The starting design was a nanobody (VHH) of 121 residues, modelled against 6-carboxytetrahydropterin synthase from Phytoactinopolyspora mesophila. It sat with its framework against the target's helices and its CDR3 loop alongside the target's N-terminal strand. All structures and binding outcomes described here were computed, and none was confirmed by experiment.

Target sequence: MSIHIDHDHMISRASTHHARRVHGHDWEVSWLPEQQLTRNKAITAMTLAEIVATKTADGGLHCDDPDWSLIDTLASELGLTGPAAVASLGA

Starting design: QVQLVESGGGLVQAGGSLRLSCAASGFTSSDYDMYWYRQAPGKEREWVAAIEWDDGSARYADSVKGRFTISRDNAKNTVYLQMNSLKPEDTAVYYCNVIAEDRSGYINLYWGQGTQVTVSA

Predicted complex (target, then binder):
Amino acid sequence: MSIHIDHDHMISRASTHHARRVHGHDWEVSWLPEQQLTRNKAITAMTLAEIVATKTADGGLHCDDPDWSLIDTLASELGLTGPAAVASLGA
Amino acid sequence: QVQLVESGGGLVQAGGSLRLSCAASGFTSSDYDMYWYRQAPGKEREWVAAIEWDDGSARYADSVKGRFTISRDNAKNTVYLQMNSLKPEDTAVYYCNVIAEDRSGYINLYWGQGTQVTVSA
């Protein structure tokens, strides 16, 4: 994966989404506006963004894609279904 | 070097039990979530269970709820999967997985080599 994390931000070459550290140990992620996340949740959100961007570059995320299990699992940590997360990443 | 090493797989009769372990080493911290997946021959990889580092919350696939229990020993950087009431349908290679930062500041998905579980009728 191409997500790089330092003290203050997370960036990806595969996705246009990013994360920024805000107050104390809280993070904000560009595709989840107005939510403060723990570092692990921000990492989860950025990992989802990169997975979806990579699938889009490879011809799209089809309903029978074997990675839906991973997408659903990571989305649930953010309080989302997999399809809702994918829709938010595309918005 | 970052490593995930699964163990505890084997051959067991239907109705039996196994306990899988996944030992993590070489990570710069232990504050990552951990996951179990499985893959049977000729089938797609399937999520089985997850445990969150923050509060230890556990989640399970519907096919294993009530039979499998995920737990974690943070002092040992080890996650466990207690598998009870095993069925032939549980036959698969079981993989542990983490999402974690490497020493250069890159996020990676790490997978173990897998441990075979075979449940005979």

Residues are numbered sequentially along each chain, not by an antibody convention. In the binder's CDR3, Gly105 and Ile107 paired backbone to backbone with target Ile5 and Ile3, and Ser104 made a backbone hydrogen bond to target His4. Binder Tyr106 lay against target Ser2 and His4, Leu109 against target Met1, and Ile99 against target Thr47 and Leu74, while Glu101 formed a salt bridge with target Arg39.

Along the helices, binder Tyr35, Tyr37 and Trp47 covered target Leu70, Thr73 and Leu74. Binder Arg45, Glu52 and Arg59 formed salt bridges with target Asp67, Lys41 and Glu77, respectively, and binder Asp31 made a backbone hydrogen bond to target Asn40. Two acidic binder residues, Asp33 and Glu52, lay near the similarly charged target Glu77.

## Mutant 1: Glu52Arg and Leu109Tyr

Under Glu52Arg and Leu109Tyr, predicted binding to the target was worse. Reversing the charge at binder position 52 removed the salt bridge to target Lys41. Tyr109 reached beyond target Met1 to Ile51 and Leu70, but binder Ile99 lost its packing against target Thr47. The broken salt bridge may have outweighed the ring's wider reach, although the two substitutions were not separated.

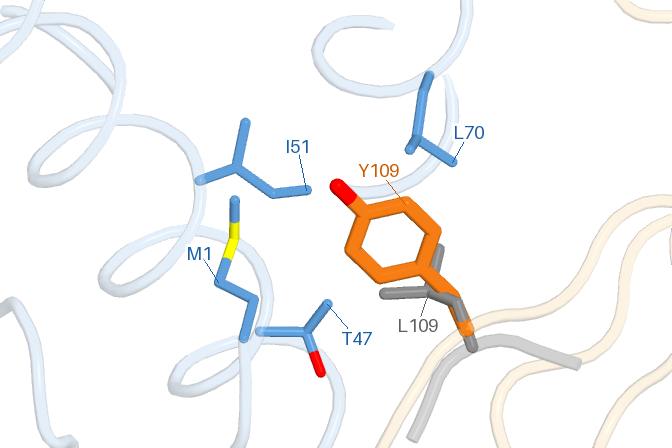
Leu109Tyr beside target Met1, Thr47, Ile51 and Leu70, with the old side chain in gray, the new one in orange and target residues in blue. Only one of the repeated predictions is pictured each time, with dashes for its possible hydrogen bonds; the discussion ignores those that don't recur across predictions.

## Mutant 2: Ser104Ile and Tyr106Leu

Next came Ser104Ile with Tyr106Leu, which tended to worsen modelled binding. Ile104 lacked the serine's hydrogen bond to target His4, and Leu106 retained contact with His4 but not with target Ser2. Binder Ile107 also stopped packing against target Met1 and Ile3, suggesting that the pair loosened the fit of CDR3 along the strand.

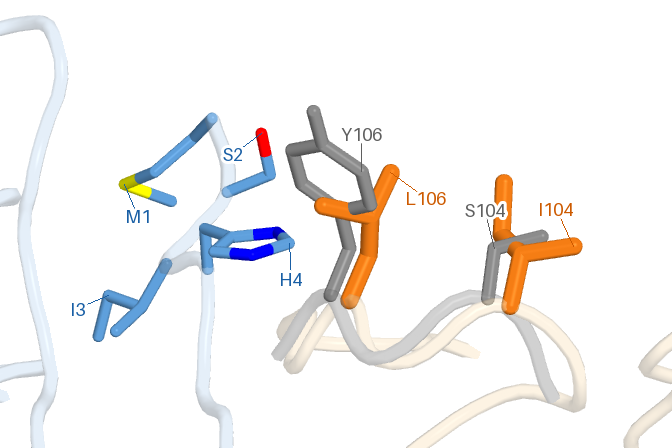
Tyr106Leu and Ser104Ile with target Met1, Ser2, Ile3 and His4.

## Mutant 3: Tyr32Ser and Gly105Ala

As a variant of the parent sequence, Tyr32Ser with Gly105Ala was predicted to be about as effective a binder. Tyr32, in CDR1, had only grazed target Asn40, so the serine gave up little. Ala105 preserved the bond to target Ile5, which uses backbone atoms alone. Small gains and losses elsewhere apparently balanced, and the parent sequence was retained.

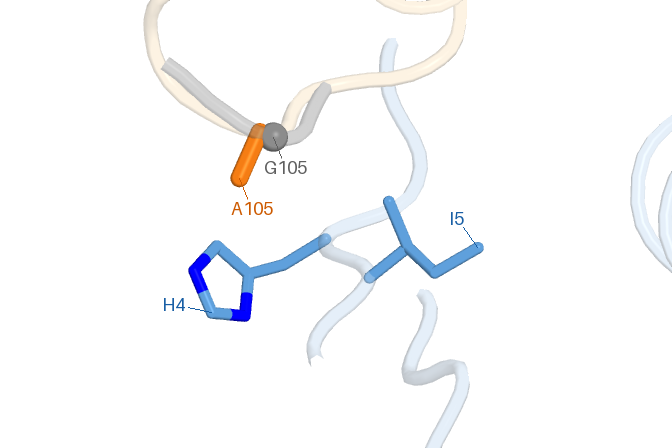
Gly105Ala with target His4 and Ile5.

## Mutant 4: Ala58Gly and Ile99Leu

Here Ala58Gly and Ile99Leu sharply lowered predicted binding. In the parent sequence, Ala58 of CDR2 had no persistent contact with the target, whereas Ile99 rested on target Thr47 and Leu74. The mutant could not be placed reliably, so there were no new contacts to explain the result. Added flexibility from glycine and a poorer fit of leucine were both possible causes.

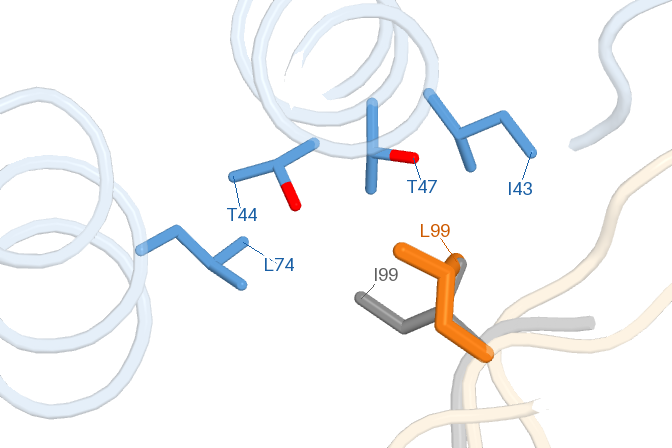
Ile99Leu with target Ile43, Thr44, Thr47 and Leu74.

## Mutant 5: Asp31Ala and Ile99Leu

The mutant carrying Asp31Ala and Ile99Leu looked like a step backward in the predictions. Ala31 no longer bonded to target Asn40, and Leu99 touched target Thr47 but lost Leu74. Leucine branches one carbon farther from the backbone than isoleucine, and that shape may have suited this helical surface less well, though either substitution could have contributed.

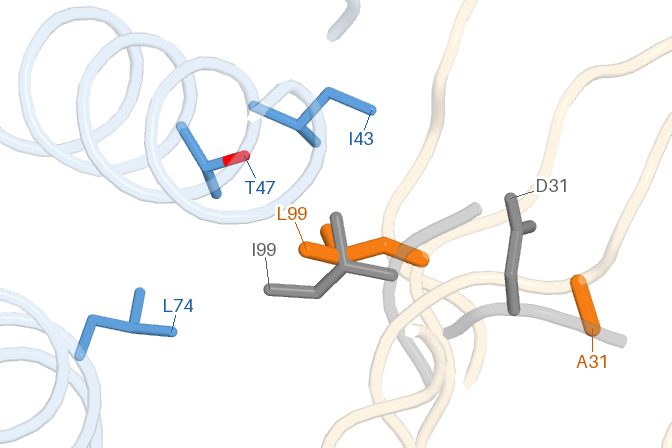
Ile99Leu and Asp31Ala, shown with target Ile43, Thr47 and Leu74.

## Mutant 6: Ile99Leu and Gly105His

Ile99Leu with Gly105His likely disfavored complex formation, according to the modelling. His105 kept the backbone bond to target Ile5 and added packing against it. Leu99 again lost target Leu74, this time lying against Ile43 and Thr47. Its recurrence in poorer mutants made the leucine the more plausible cause.

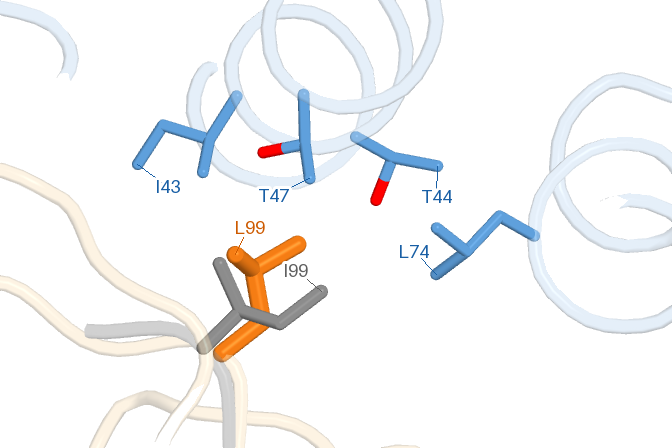
Ile99Leu among target Ile43, Thr44, Thr47 and Leu74.

## Mutant 7: Ile99Trp and Gly105Phe

With Ile99Trp and Gly105Phe, computed binding was far worse. No dependable arrangement of the complex emerged, leaving the fate of the original contacts unknown. Tryptophan may have been too bulky for the space that isoleucine occupied against target Thr47 and Leu74, but an effect of the phenylalanine could not be excluded.

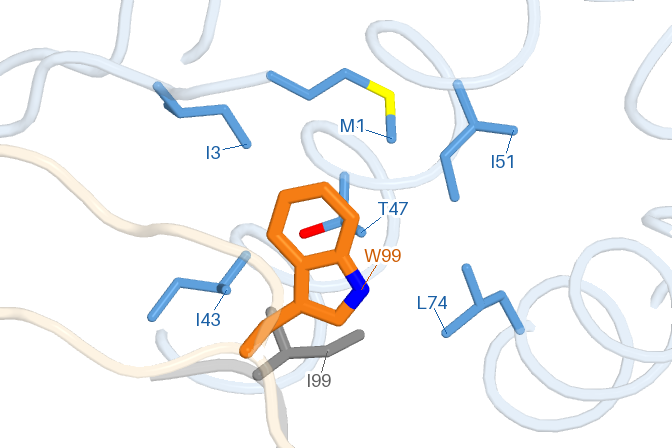
Ile99Trp with target Met1, Ile3, Ile43, Thr47, Ile51 and Leu74.

## Mutant 8: Trp53Tyr and Asp54Glu

The next pair was Trp53Tyr and Asp54Glu, which tended to improve predicted binding. Both were conservative substitutions in CDR2, at the edge of the interface. Tyr53 only brushed target Asn40, as the tryptophan had, and Glu54 brushed target Thr38, where the aspartate had lightly touched both residues. These marginal contacts did not explain the gain. Both substitutions entered the parent sequence.

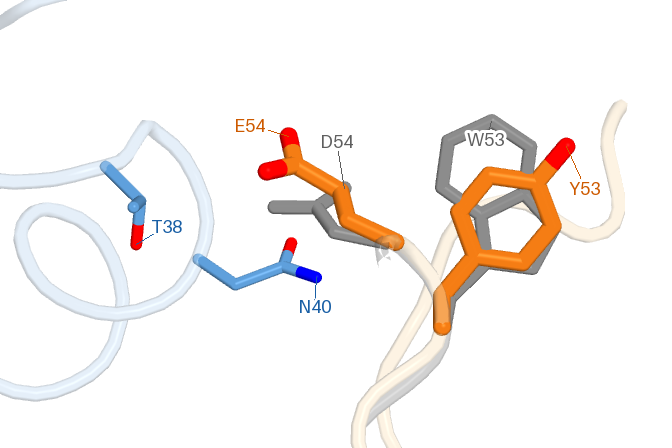
Asp54Glu and Trp53Tyr near target Thr38 and Asn40, with the old binder superimposed on the new pose.

## Mutant 9: Ile99Asn and Gly105Arg

Relative to the new parent sequence, Ile99Asn with Gly105Arg was a weaker predicted binder. In that parent, Ile99 made only light contact with target Ile43, Thr47 and Leu74. Asn99 packed against Thr47 and hydrogen-bonded to it, while Arg105 kept the backbone bond to target Ile5. The new bond may not have repaid the cost of taking a polar amide out of water into largely nonpolar surroundings, though the arginine's part remained unresolved.

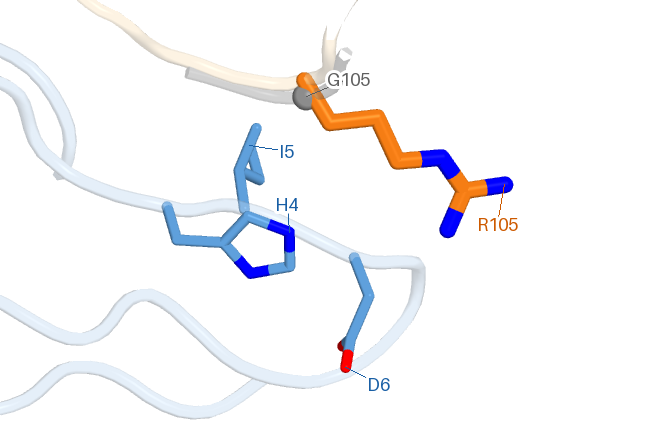
Gly105Arg with target His4, Ile5 and Asp6.

## Mutant 10: Tyr106His

Here Tyr106His alone lowered modelled binding. The smaller ring stayed against target His4 but lost Ser2, as leucine had at this position. Tyrosine's longer aromatic side chain therefore seemed better able to span this stretch of the target's N terminus.

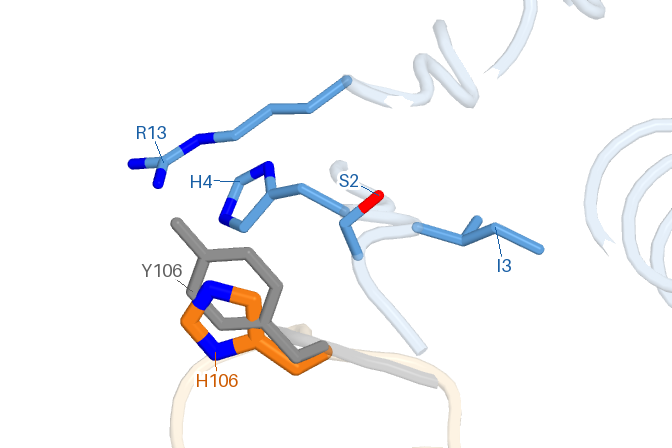
Tyr106His with target Ser2, Ile3, His4 and Arg13.

## Mutant 11: Gly105Tyr

The Gly105Tyr mutant looked essentially unchanged in predicted binding and was not carried forward. Tyr105 kept the backbone pairing and added packing against target His4 and Ile5, while binder Ser104 lost its bond to His4. The position evidently had room for a large ring, but the extra contact brought no net benefit.

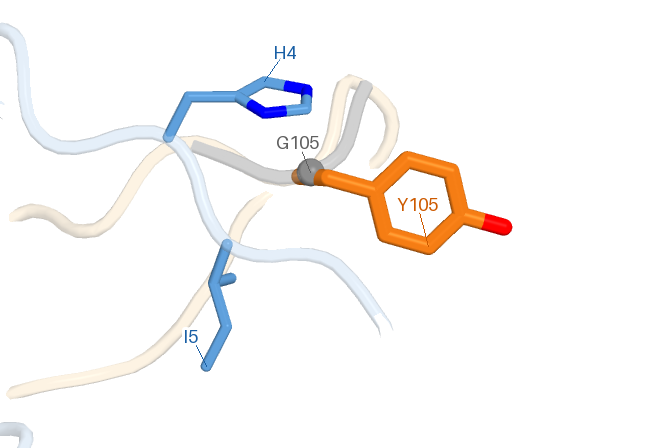
Gly105Tyr beside target His4 and Ile5.

## Mutant 12: Asp31Ser and Gly105Leu

Asp31Ser with Gly105Leu was predicted to leave complex formation largely unaffected. Ser31 preserved the backbone hydrogen bond to target Asn40. Leu105 behaved like the tyrosine, lying against target His4 and Ile5 with its backbone bond intact, while that of binder Ser104 disappeared. Neither substitution was retained.

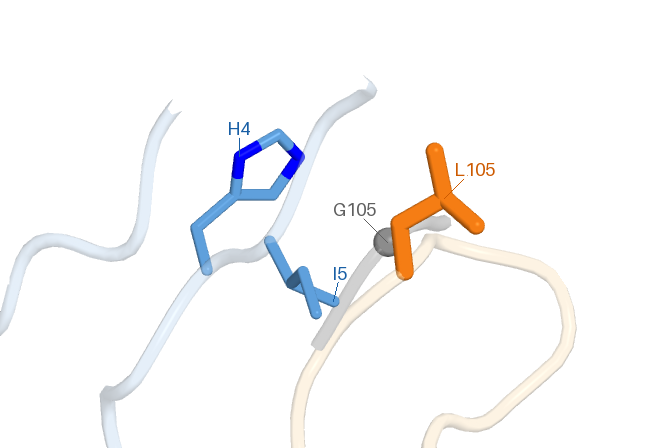
Gly105Leu beside target His4 and Ile5.

## Mutant 13: Asp33Asn

Under Asp33Asn, computed binding to the target was better. In the parent sequence, this CDR1 aspartate had touched and hydrogen-bonded to target Asn40, whereas the asparagine bonded to target Glu77. A neutral amide can donate a hydrogen bond to a carboxylate that aspartate would repel, which probably accounted for the gain. Binder Arg45 also recovered its salt bridge with target Asp67, and Ile99 its packing against target Leu74. The substitution was carried forward.

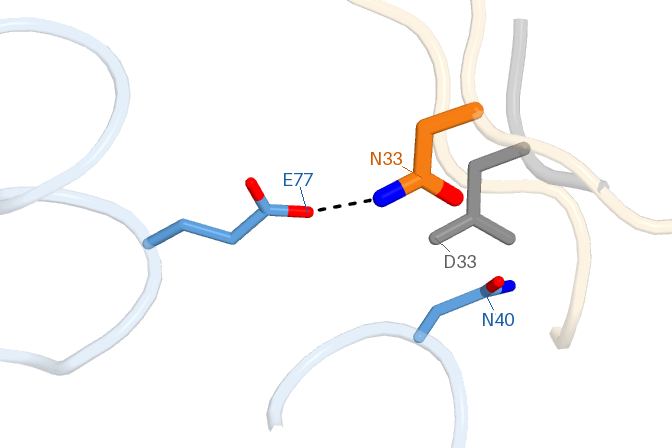
Asp33Asn with target Asn40 and Glu77.

## Mutant 14: Met34Val and Gly105His

Then came Met34Val with Gly105His, which tended to improve modelled binding. His105 rested against target His4 and maintained the backbone bond to Ile5, while binder position 34 had no lasting target contact before or after. In the framework, Tyr37 gained packing against target Ser69, and Arg45 gained hydrogen bonds to target Ser69 and the Pro66 backbone, although binder Trp47 and Ser104 each lost a bond. Valine may have subtly altered how the nanobody sat, but neither substitution could be credited alone. Both joined the parent sequence.

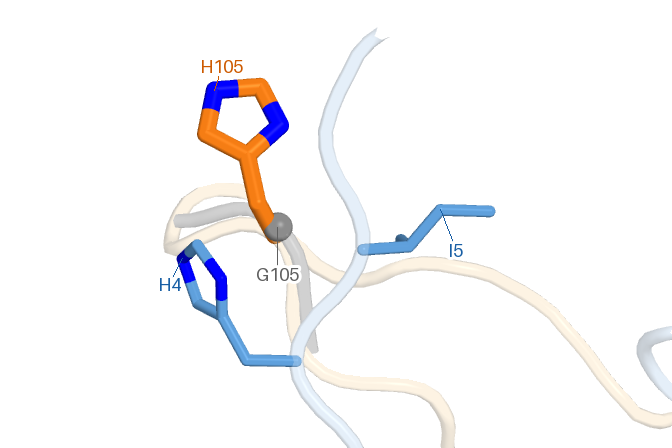
Gly105His beside target His4 and Ile5.

## Mutant 15: Asn33Thr and Leu109Pro

As a variant of that parent sequence, Asn33Thr with Leu109Pro was predicted to bind more weakly. The shorter Thr33 scarcely reached target Glu77 and lost the hydrogen bond. Pro109 gave up the leucine's packing against target Met1, Thr47 and Leu70. Binder His105 and Tyr106 also lost contacts along the strand, so proline's constrained backbone may have disturbed CDR3 more widely.

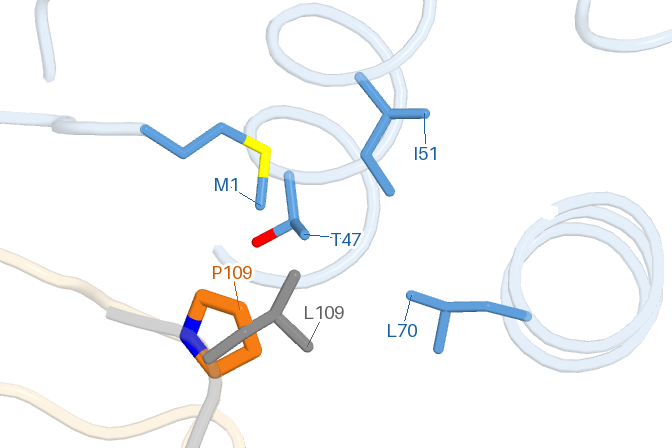
Leu109Pro with target Met1, Thr47, Ile51 and Leu70.

## Mutant 16: Ile99Leu

Here Ile99Leu, on its own, lowered predicted binding. Leucine again exchanged target Leu74 for Ile43 while keeping Thr47. Binder Asp31 lost a salt bridge with target Arg39, and binder Arg45 lost its recently gained bonds to target Pro66 and Ser69. Since the two side chains are isomers, the result pointed to shape as the deciding property.

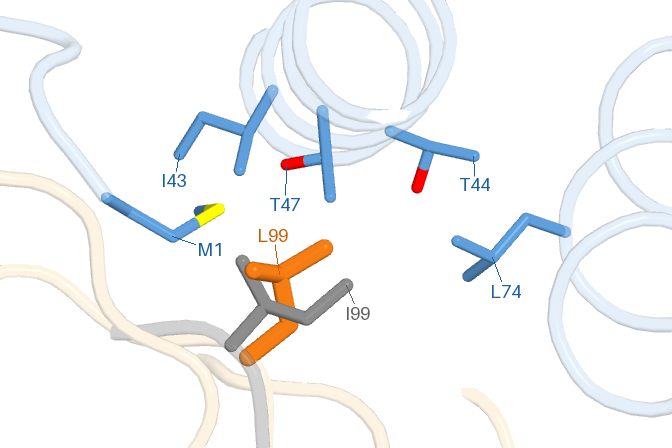
Ile99Leu beside target Met1, Ile43, Thr44, Thr47 and Leu74.

## The resulting design and the target's preferences

The best design was mutant 14, which carried Asp33Asn, Met34Val, Trp53Tyr, Asp54Glu and Gly105His. Its predicted binding was far better than that of the starting design, and its interface was modelled with confidence.

Final design: QVQLVESGGGLVQAGGSLRLSCAASGFTSSDYNVYWYRQAPGKEREWVAAIEYEDGSARYADSVKGRFTISRDNAKNTVYLQMNSLKPEDTAVYYCNVIAEDRSHYINLYWGQGTQVTVSA

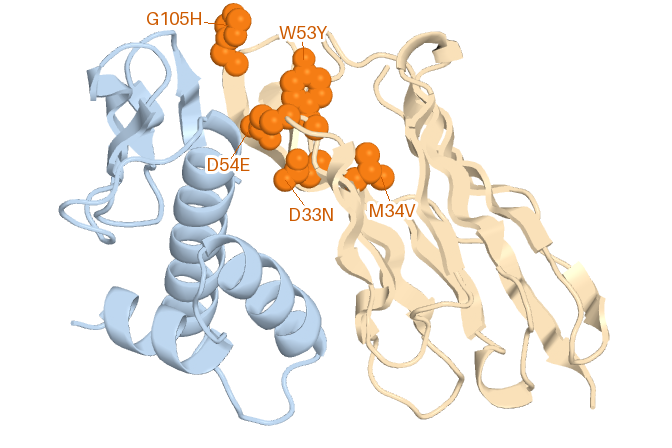
The whole final complex, with the target in pale blue, the binder in pale orange and the side chains that differ from the start as orange spheres.

The predictions favored a CDR3 paired with the target's N-terminal strand through the backbones of binder positions 105 and 107, with Ile107 covering target Met1, Ile3, Ile5 and Ile43, and Glu101 opposite target Arg39. Tyrosine was preferred at binder position 106, where it ultimately spanned target Ser2 to His4 and bonded to Arg13. Isoleucine was preferred at 99, against target Thr47 and Leu74, and Leu109 supplied further nonpolar packing. Binder position 105 was permissive, accepting small and large side chains.

On the helices, the favored binder kept aromatic Tyr35, Tyr37 and Trp47 around target Thr73, a positive Arg45 beside target Asp67, and a neutral hydrogen-bond donor, Asn33, facing target Glu77. Binder Tyr53 with Glu54, which in the final model bonded to target Asn40, was supported only as a pair, as was Val34 with His105.

The predictions argued most directly against aspartate at binder position 33, leucine at 99 and histidine at 106. On the less certain evidence of paired substitutions, they also discouraged a bulky or polar residue at 99, leucine at 106, threonine at 33, charge reversal at 52, and proline or tyrosine at 109.